# A helical minibinder against a Cytophagales histidine kinase

The starting design is a 74-residue minibinder whose two helices lie across the helical surface of its target, a histidine kinase from Cytophagales (possibly one domain of it).

Target sequence: MRSVLYGVREADAALFSLAENPFGQWLATVVKPLYATRPEVRAMEQNLQAILHAGQALVQQYQRGQIEEARTGLSTVNTYADKMEELLQTLEKAVVV

Starting design: MSSKREEAAEELLIYLEELQEEFKALIKKAKKNGKKGLKVIFKLARKYIKQFPEAFEFILEILEELEEEEEEED

Predicted starting complex, target first:
């Protein structure tokens, strides 16, 4: 009921849209301006887009009961998430300078 | 099974939306902390990026359990 009243389809678009996702907005409006020349920024944008795309596919696989495909897709999301964490840690250390 | 699968997938979407709203709120709060706010924001971002796949893993375990129960239904 809460998800239906909240517009689940609209939430789906925002959840998996790089431009509408709060994490993606933070990258574009805060990280990118601060680290404009750093290659980590482009890598983060690419990884986030891959995470969001894979995540959207996972939701569809869950809805269809495609559990074997979902296990593979989850492994992919975890790989990109680990890489994203490394990139975030690298930029966090750069702030200290 | 199909109805329960759809319910599990919807619960995932609800939880992911809650994670995003929480992240957005925490970012706003961290901006008020002045000179160390950026480091706090990076730590929050690292936490959020880990929570995303964890949510999917939790729901997958539920779906796997539902598949096993389906076999017992007969």
């Amino acid at each position: 009921m809460r998800s239906v009243l909240y517009g689940v389809r609209e939430a789906d678009a925002a959840l998996f849209s790089l431009a509408e996702n709060p994490f993606g907005q933070w990258l574009a409006t805060v990280v990118k301006p601060l680290y404009a020349t750093r290659p980590e920024v482009r890598a983060m944008e690419q990884n986030l887009q891959a995470i969001l795309h894979a995540g959207q596919a996972l939701v569809q696989q869950y809805q269809r009961g495609q559990i074997e495909e979902a296990r593979t897709g989850l492994s992919t999301v975890n790989t990109y998430a680990d890489k994203m964490e490394e990139l975030l840690q690298t930029l966090e250390k750069a702030v200290v300078v | 099974m199909s109805s329960k699968r759809e319910e599990a997938a919807e619960e995932l979407l609800i939880y992911l939306e809650e994670l995003q709203e929480e992240f957005k709120a925490l970012i706003k709060k961290a901006k008020k902390n002045g000179k160390k706010g950026l480091k706090v924001i990076f730590k929050l971002a690292r936490k959020y990026i880990k929570q995303f796949p964890e949510a999917f893993e939790f729901i997958l375990e539920i779906l796997e359990e539902l598949e096993e129960e389906e076999e017992e239904e007969d």

The binder's first helix runs past target Leu15 and Pro22. Its longer second helix stretches from target Trp26 and Leu88, past Glu85, to Tyr62 and Ile67. Every structure and every shift in binding described here comes from computation, with no measurement to confirm it. Each step makes replacements in the binder and is compared with the running best.

## Along both helices

Q: What does Ala9Ile + Tyr48Lys + Glu57Pro + Leu63Ile do to the starting design?

A: The set is computed to be strongly unfavorable. The original residues touch target Gln63, Phe23, Leu74 and the Tyr62/Ile67 pair, respectively, but the variant cannot be placed reliably. Proline may disrupt the second helix, though its effect is not isolated.

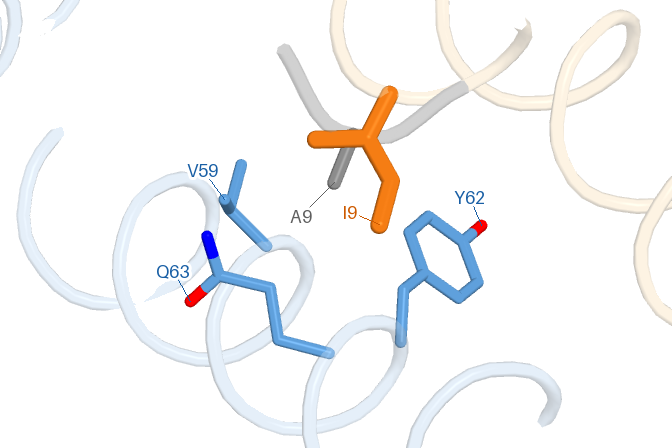
Ala9Ile near target Val59, Tyr62 and Gln63, with the old side chain gray, the new one orange and target residues blue. The close-ups each come from a single predicted structure, whose polar contacts are dashed; a bond that most other predictions lack is treated as absent in the text.

Q: How does Phe56Pro + Glu57Phe fare?

A: This pair is computed to be highly unfavorable, with no dependable bound arrangement. Binder Phe56 normally nestles among target Phe16, Gly55, Leu58, Val59 and Tyr62, while Glu57 meets target Leu74. Proline plausibly both empties that pocket and strains the helix.

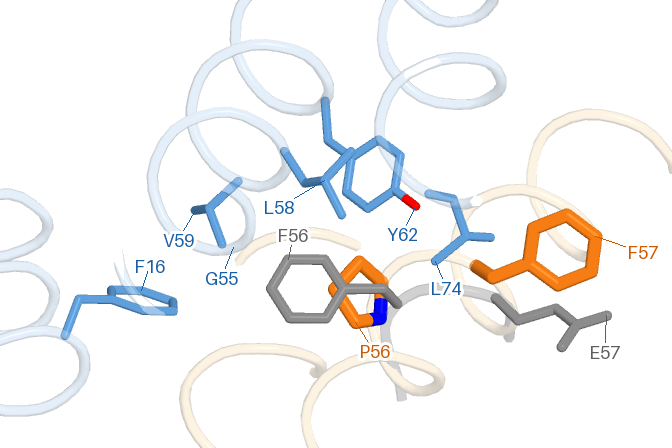
Phe56Pro + Glu57Phe beside target Phe16, Leu58, Tyr62 and Leu74.

Q: What follows from Glu17Arg + Glu67Val?

A: The computed effect is neutral. Glancing contacts become fuller, with binder Arg17 against target Leu15 and binder Val67 against target Ile67. Binder Phe56, however, loses target Phe16, and the starting design stays.

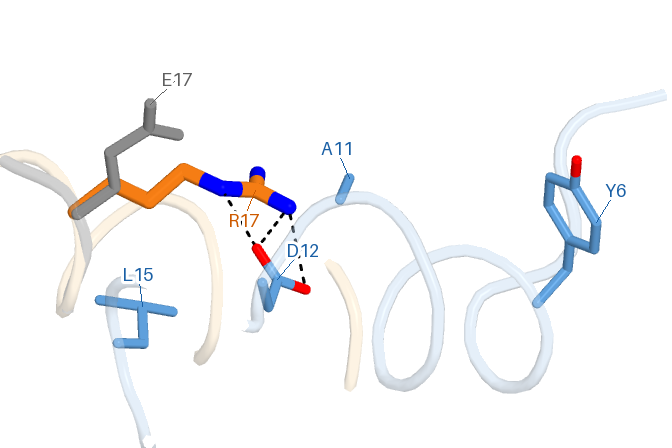
Glu17Arg near target Ala11, Asp12 and Leu15.

## The pocket beside target Tyr62

Q: What happens with Phe56Leu?

A: It is computed to be unfavorable. Leucine keeps target Leu58 and the backbone hydrogen bond to target Tyr62, and reaches target Val77, but loses the target's Phe16, Gly55 and Val59. The smaller side chain seems to fill this pocket less completely.

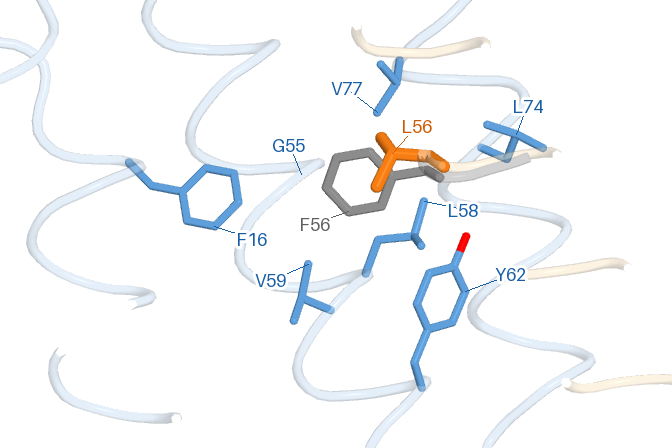
Phe56Leu among target Phe16, Leu58, Val59, Tyr62 and Val77.

Q: And Phe42Ile + Phe56Tyr + Leu60His + Glu64Trp?

A: Together they are computed to make little difference. Binder Tyr56 and His60 gain hydrogen bonds to the target's Gly55 backbone and Tyr62, respectively. Binder Ile42 loses target Tyr35 and Val95, and Trp64 gives up the salt bridge to target Arg71. Gains and losses may cancel, and none is kept.

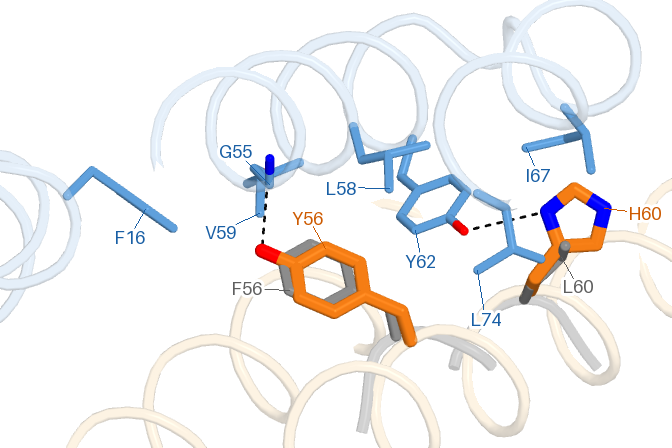
Phe56Tyr + Leu60His near target Gly55, Tyr62, Ile67 and Leu74.

## Around target Pro22 and Val97

Q: What does Gln20Asn do?

A: The replacement is computed to be favorable and joins the running best. The shorter amide keeps target Pro22 but loses its hydrogen bond to the target's Leu15 backbone. Meanwhile, binder Phe23 gains target Trp26, and binder Tyr48 hydrogen-bonds to target Asn21. A shorter side chain may let these neighbors settle better.

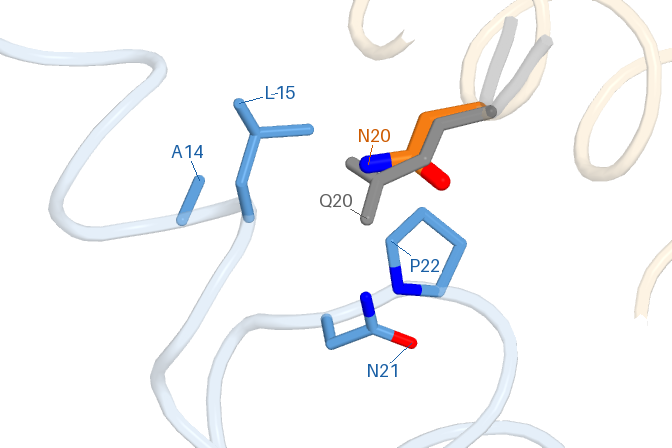
Gln20Asn near target Leu15, Asn21 and Pro22.

Q: How does Lys35Pro compare?

A: It comes out neutral in the calculation and is not retained. Binder Lys35 only grazes target Val97, and proline makes no lasting contact, so there is probably little to lose here.

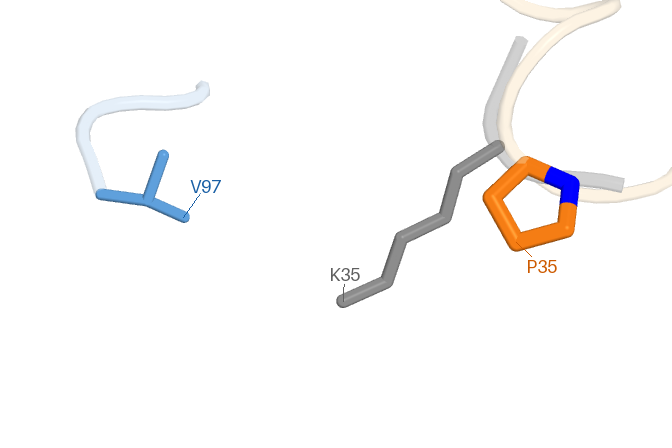
Lys35Pro near target Val97.

## From target Glu85 to Ile67

Q: What comes of Leu16Met + Leu38Phe + Arg46Tyr + Ile49Arg?

A: The combination is computed to be severely unfavorable, and its placement is uncertain. Binder Leu16 and Leu38 normally make nonpolar contacts, including target Phe16 and Leu34, respectively. Tyr46 cannot reproduce arginine's salt bridges to target Glu85 and Glu92, and Arg49 brings charge to the site lined by target Phe23, Ala81 and Met84. Either could contribute.

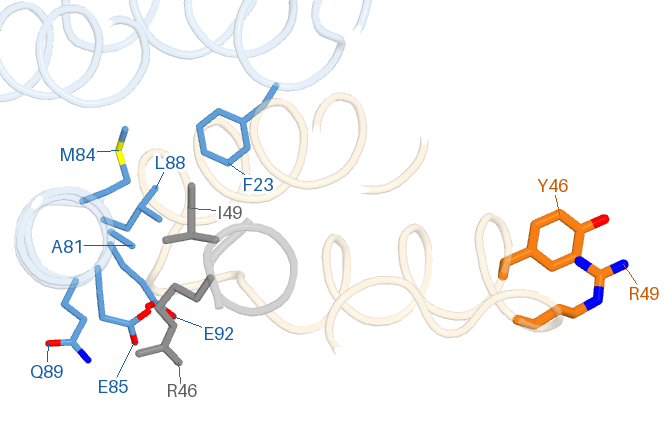
Ile49Arg + Arg46Tyr, laid onto the earlier design's pose, near target Phe23, Met84, Glu85 and Glu92.

Q: What about Glu17Leu + Lys50Arg + Phe56Leu + Ile59Glu?

A: These are computed to be unfavorable. Binder Leu17 settles against target Ala11 and Leu15, and Arg50 reaches target Glu85. But Leu56 again covers less of its pocket, and Glu59 sets a charge beside target Tyr62. Step 4 makes the leucine a suspect without proving it responsible.

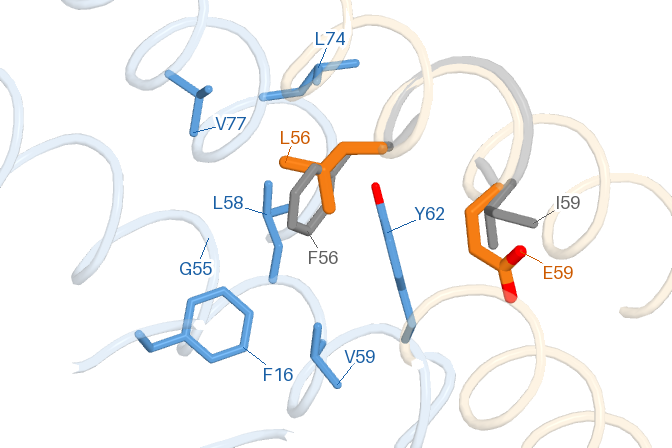
Phe56Leu + Ile59Glu near target Phe16, Leu58 and Tyr62.

Q: Where does Lys31Leu + Lys39Val + Tyr48Lys + Leu63Phe lead?

A: The outcome is computed to be unfavorable. Binder Leu31 and Val39 gain target Val30 and Val95, and Phe63 keeps target Tyr62 and Ile67. Binder Lys48 loses tyrosine's hydrogen bond to target Asn21 and its contact with target Phe23, one possible cause.

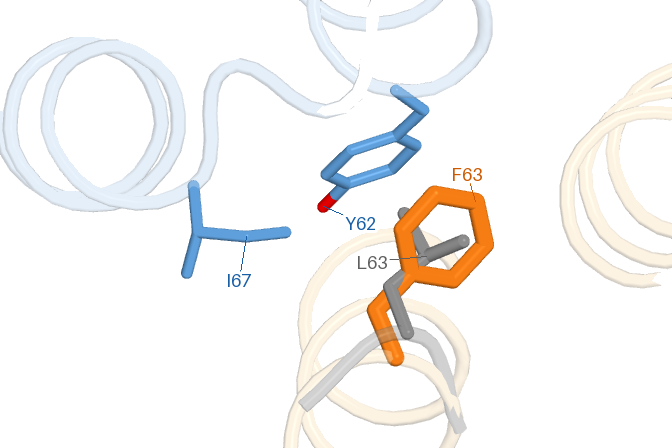
Leu63Phe beside target Tyr62 and Ile67.

Q: What does Glu67Val do alone?

A: Predicted binding is essentially unchanged. Valine sits more firmly against target Ile67 than glutamate does, but binder Leu63 loses that same partner, suggesting an even trade.

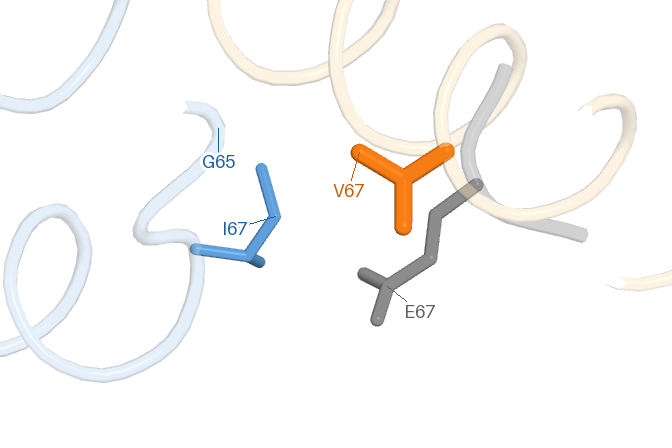
Glu67Val near target Gly65 and Ile67.

Q: How does Ile59Thr + Leu63Val turn out?

A: The pair is computed to be favorable and is carried forward. Both smaller side chains still touch target Tyr62, and Val63 keeps target Ile67, while binder Leu60 loses it. Less bulk may ease the fit, but the contacts do not explain the gain.

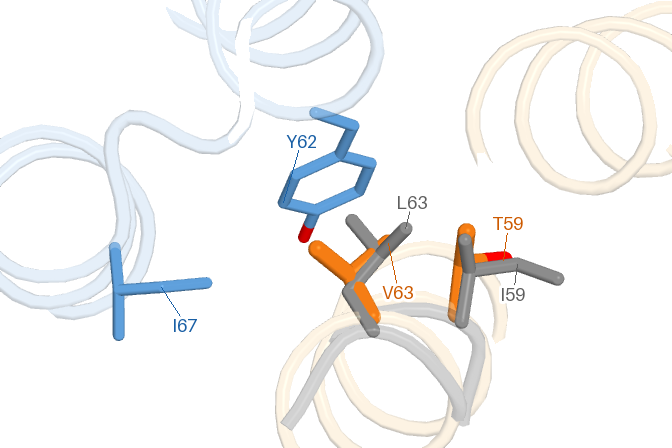
Leu63Val + Ile59Thr beside target Tyr62 and Ile67.

Q: What does Phe56Leu do in this background?

A: Here it is computed to be neutral, and phenylalanine stays. Leucine loses target Phe16 but holds the target's Gly55 and Leu58 and adds Val77, while binder Leu60 gains target Leu74. Set beside step 4, this suggests that the ring's value depends on its surroundings.

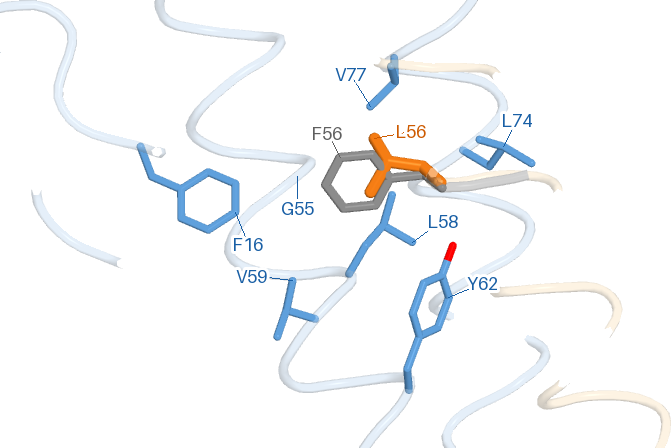
Phe56Leu among target Phe16, Gly55, Leu58, Leu74 and Val77.

## The rim and the faces it borders

Q: What is the effect of Glu17Lys + Lys24Arg + Lys31Ile + Ile41Gln?

A: The group is computed to be favorable and becomes part of the running best. Binder Lys17 forms a salt bridge with target Asp12, replacing a like charge. Arg24 adds a hydrogen bond to target Gln25, Ile31 rests on target Val30, and Gln41 hydrogen-bonds to target Trp26 while keeping its packing. Each suits its partner, but none can be credited individually.

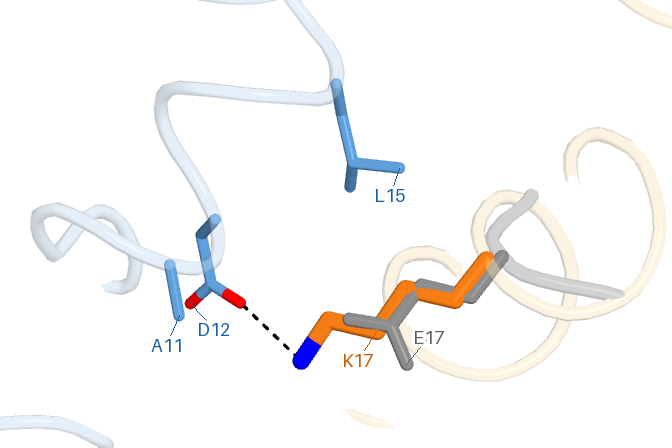
Glu17Lys near target Ala11, Asp12 and Leu15.

Q: What does Glu6Gln + Leu44Ile change?

A: The computed result is about level, so neither is adopted. Binder Gln6 makes fuller contact with target Gln63, position 44 stays out of the interface, and binder Ile31 loses target Val30.

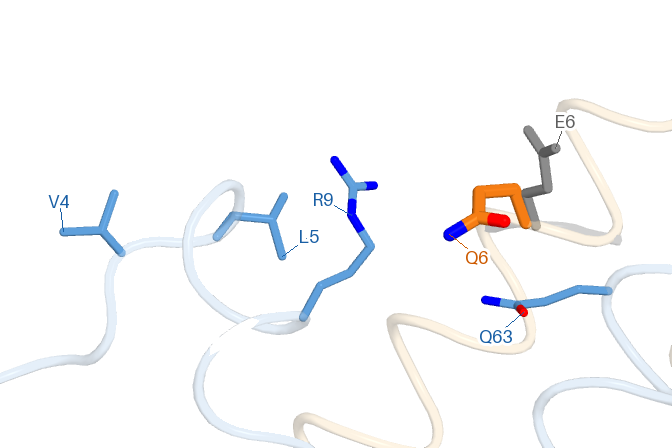
Glu6Gln near target Arg9 and Gln63.

Q: How does Gln41Ile + Leu60Ala perform?

A: It is computed to be unfavorable. Binder Ile41 cannot hydrogen-bond to target Trp26, and Ala60 keeps target Tyr62 but falls short of Arg71. Binder Arg46 also loses its salt bridge to target Glu85. Lost polar bonding and lost bulk may both matter.

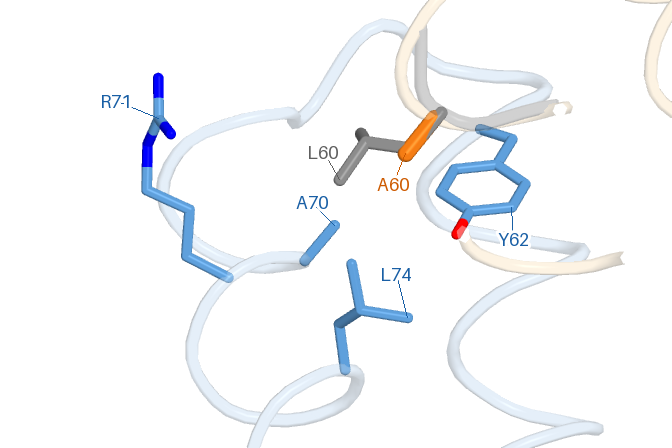
Leu60Ala near target Tyr62, Arg71 and Leu74.

## From target Trp26 to Val77

Q: What happens with Phe42Tyr + Ile49Trp?

A: The pair is computed to be neutral and is left behind. Binder Tyr42 keeps phenylalanine's contacts and adds a hydrogen bond to target Tyr35. Binder Trp49 keeps target Phe23 and Met84, trading Ala81 for Leu48 and Ile51. Larger aromatics appear to be tolerated here.

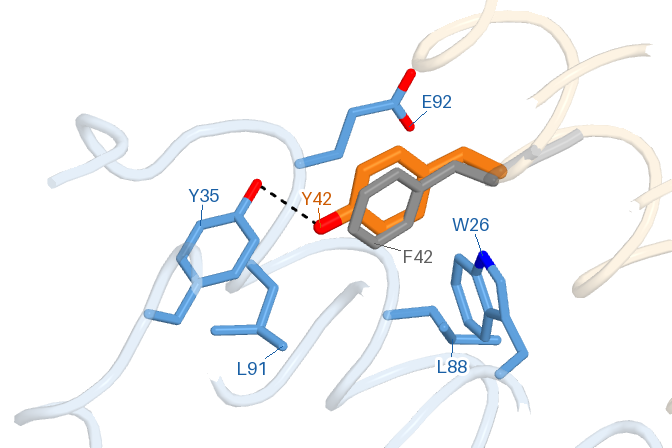
Phe42Tyr among target Trp26, Tyr35, Leu88, Leu91 and Glu92.

Q: What does Ile49Arg do by itself?

A: It is computed to be strongly unfavorable. Arginine forms salt bridges with target Asp82 and Glu85 and hydrogen-bonds to the target's Ala81 backbone, but it leaves target Phe23 and the whole binder shifts. Since tryptophan is tolerated in step 17, the likely problem is charge at a nonpolar site rather than size. This may also account for much of step 8.

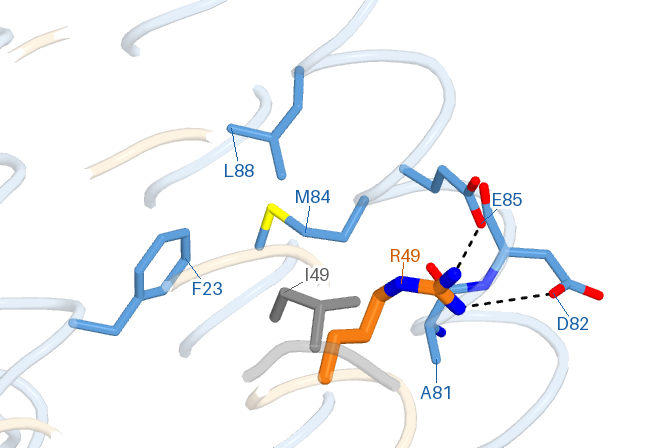
Ile49Arg near target Phe23, Ala81, Asp82, Met84 and Glu85.

Q: And Pro53Val?

A: The calculation shows no appreciable change, and proline remains. Valine turns a light touch on target Val77 into closer contact, and binder Glu57 gains a hydrogen bond to target Asn78. The contacts do not explain why no benefit follows.

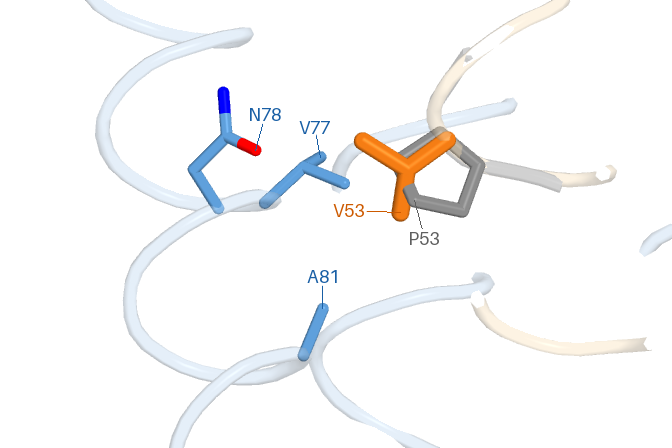
Pro53Val near target Val77, Asn78 and Ala81.

## What this target wants

The best design is the one from step 14, carrying Glu17Lys + Gln20Asn + Lys24Arg + Lys31Ile + Ile41Gln + Ile59Thr + Leu63Val. It is computed to be far more favorable than the start, with a confidently modelled interface.

Final design: MSSKREEAAEELLIYLKELNEEFRALIKKAIKNGKKGLKVQFKLARKYIKQFPEAFEFTLEIVEELEEEEEEED

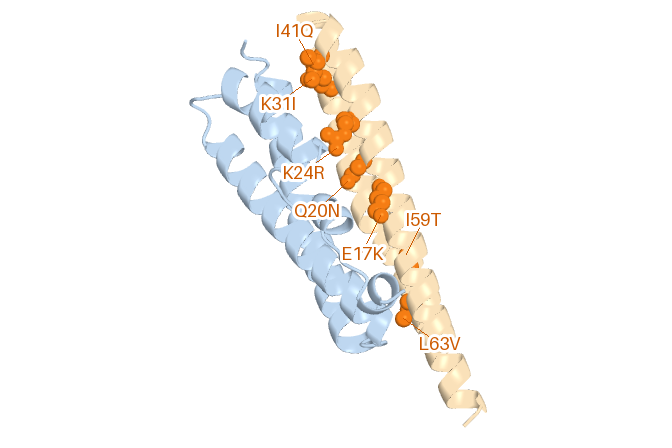
The whole final complex, with the target pale blue, the binder pale orange and side chains that differ from the start as orange spheres.

The predictions favor a nonpolar center. Binder Phe23 and Phe42 flank target Trp26, position 49 needs a hydrophobic side chain against target Phe23 and Met84, and an aromatic at 56 is the safest filling for the pocket at target Leu58 and Tyr62, though leucine can suffice. Beside target Tyr62, they favor the compact Thr59 and Val63 as a pair, with Leu60 retained.

Around that center, the favored design matches polar partners: binder Lys17 with target Asp12, Arg24 with Gln25, Gln41 with Trp26, Arg46 with Glu85 and Glu92, and Tyr48 with Asn21. The short Asn20 is the only replacement predicted to help on its own.

The predictions argue most clearly against arginine at 49, even with new salt bridges. Proline at 56 or 57, lysine at 48 and alanine at 60 also warrant caution, although each appears only alongside other replacements. Extra contacts at the margins, as at 6 or 67, bring no computed benefit.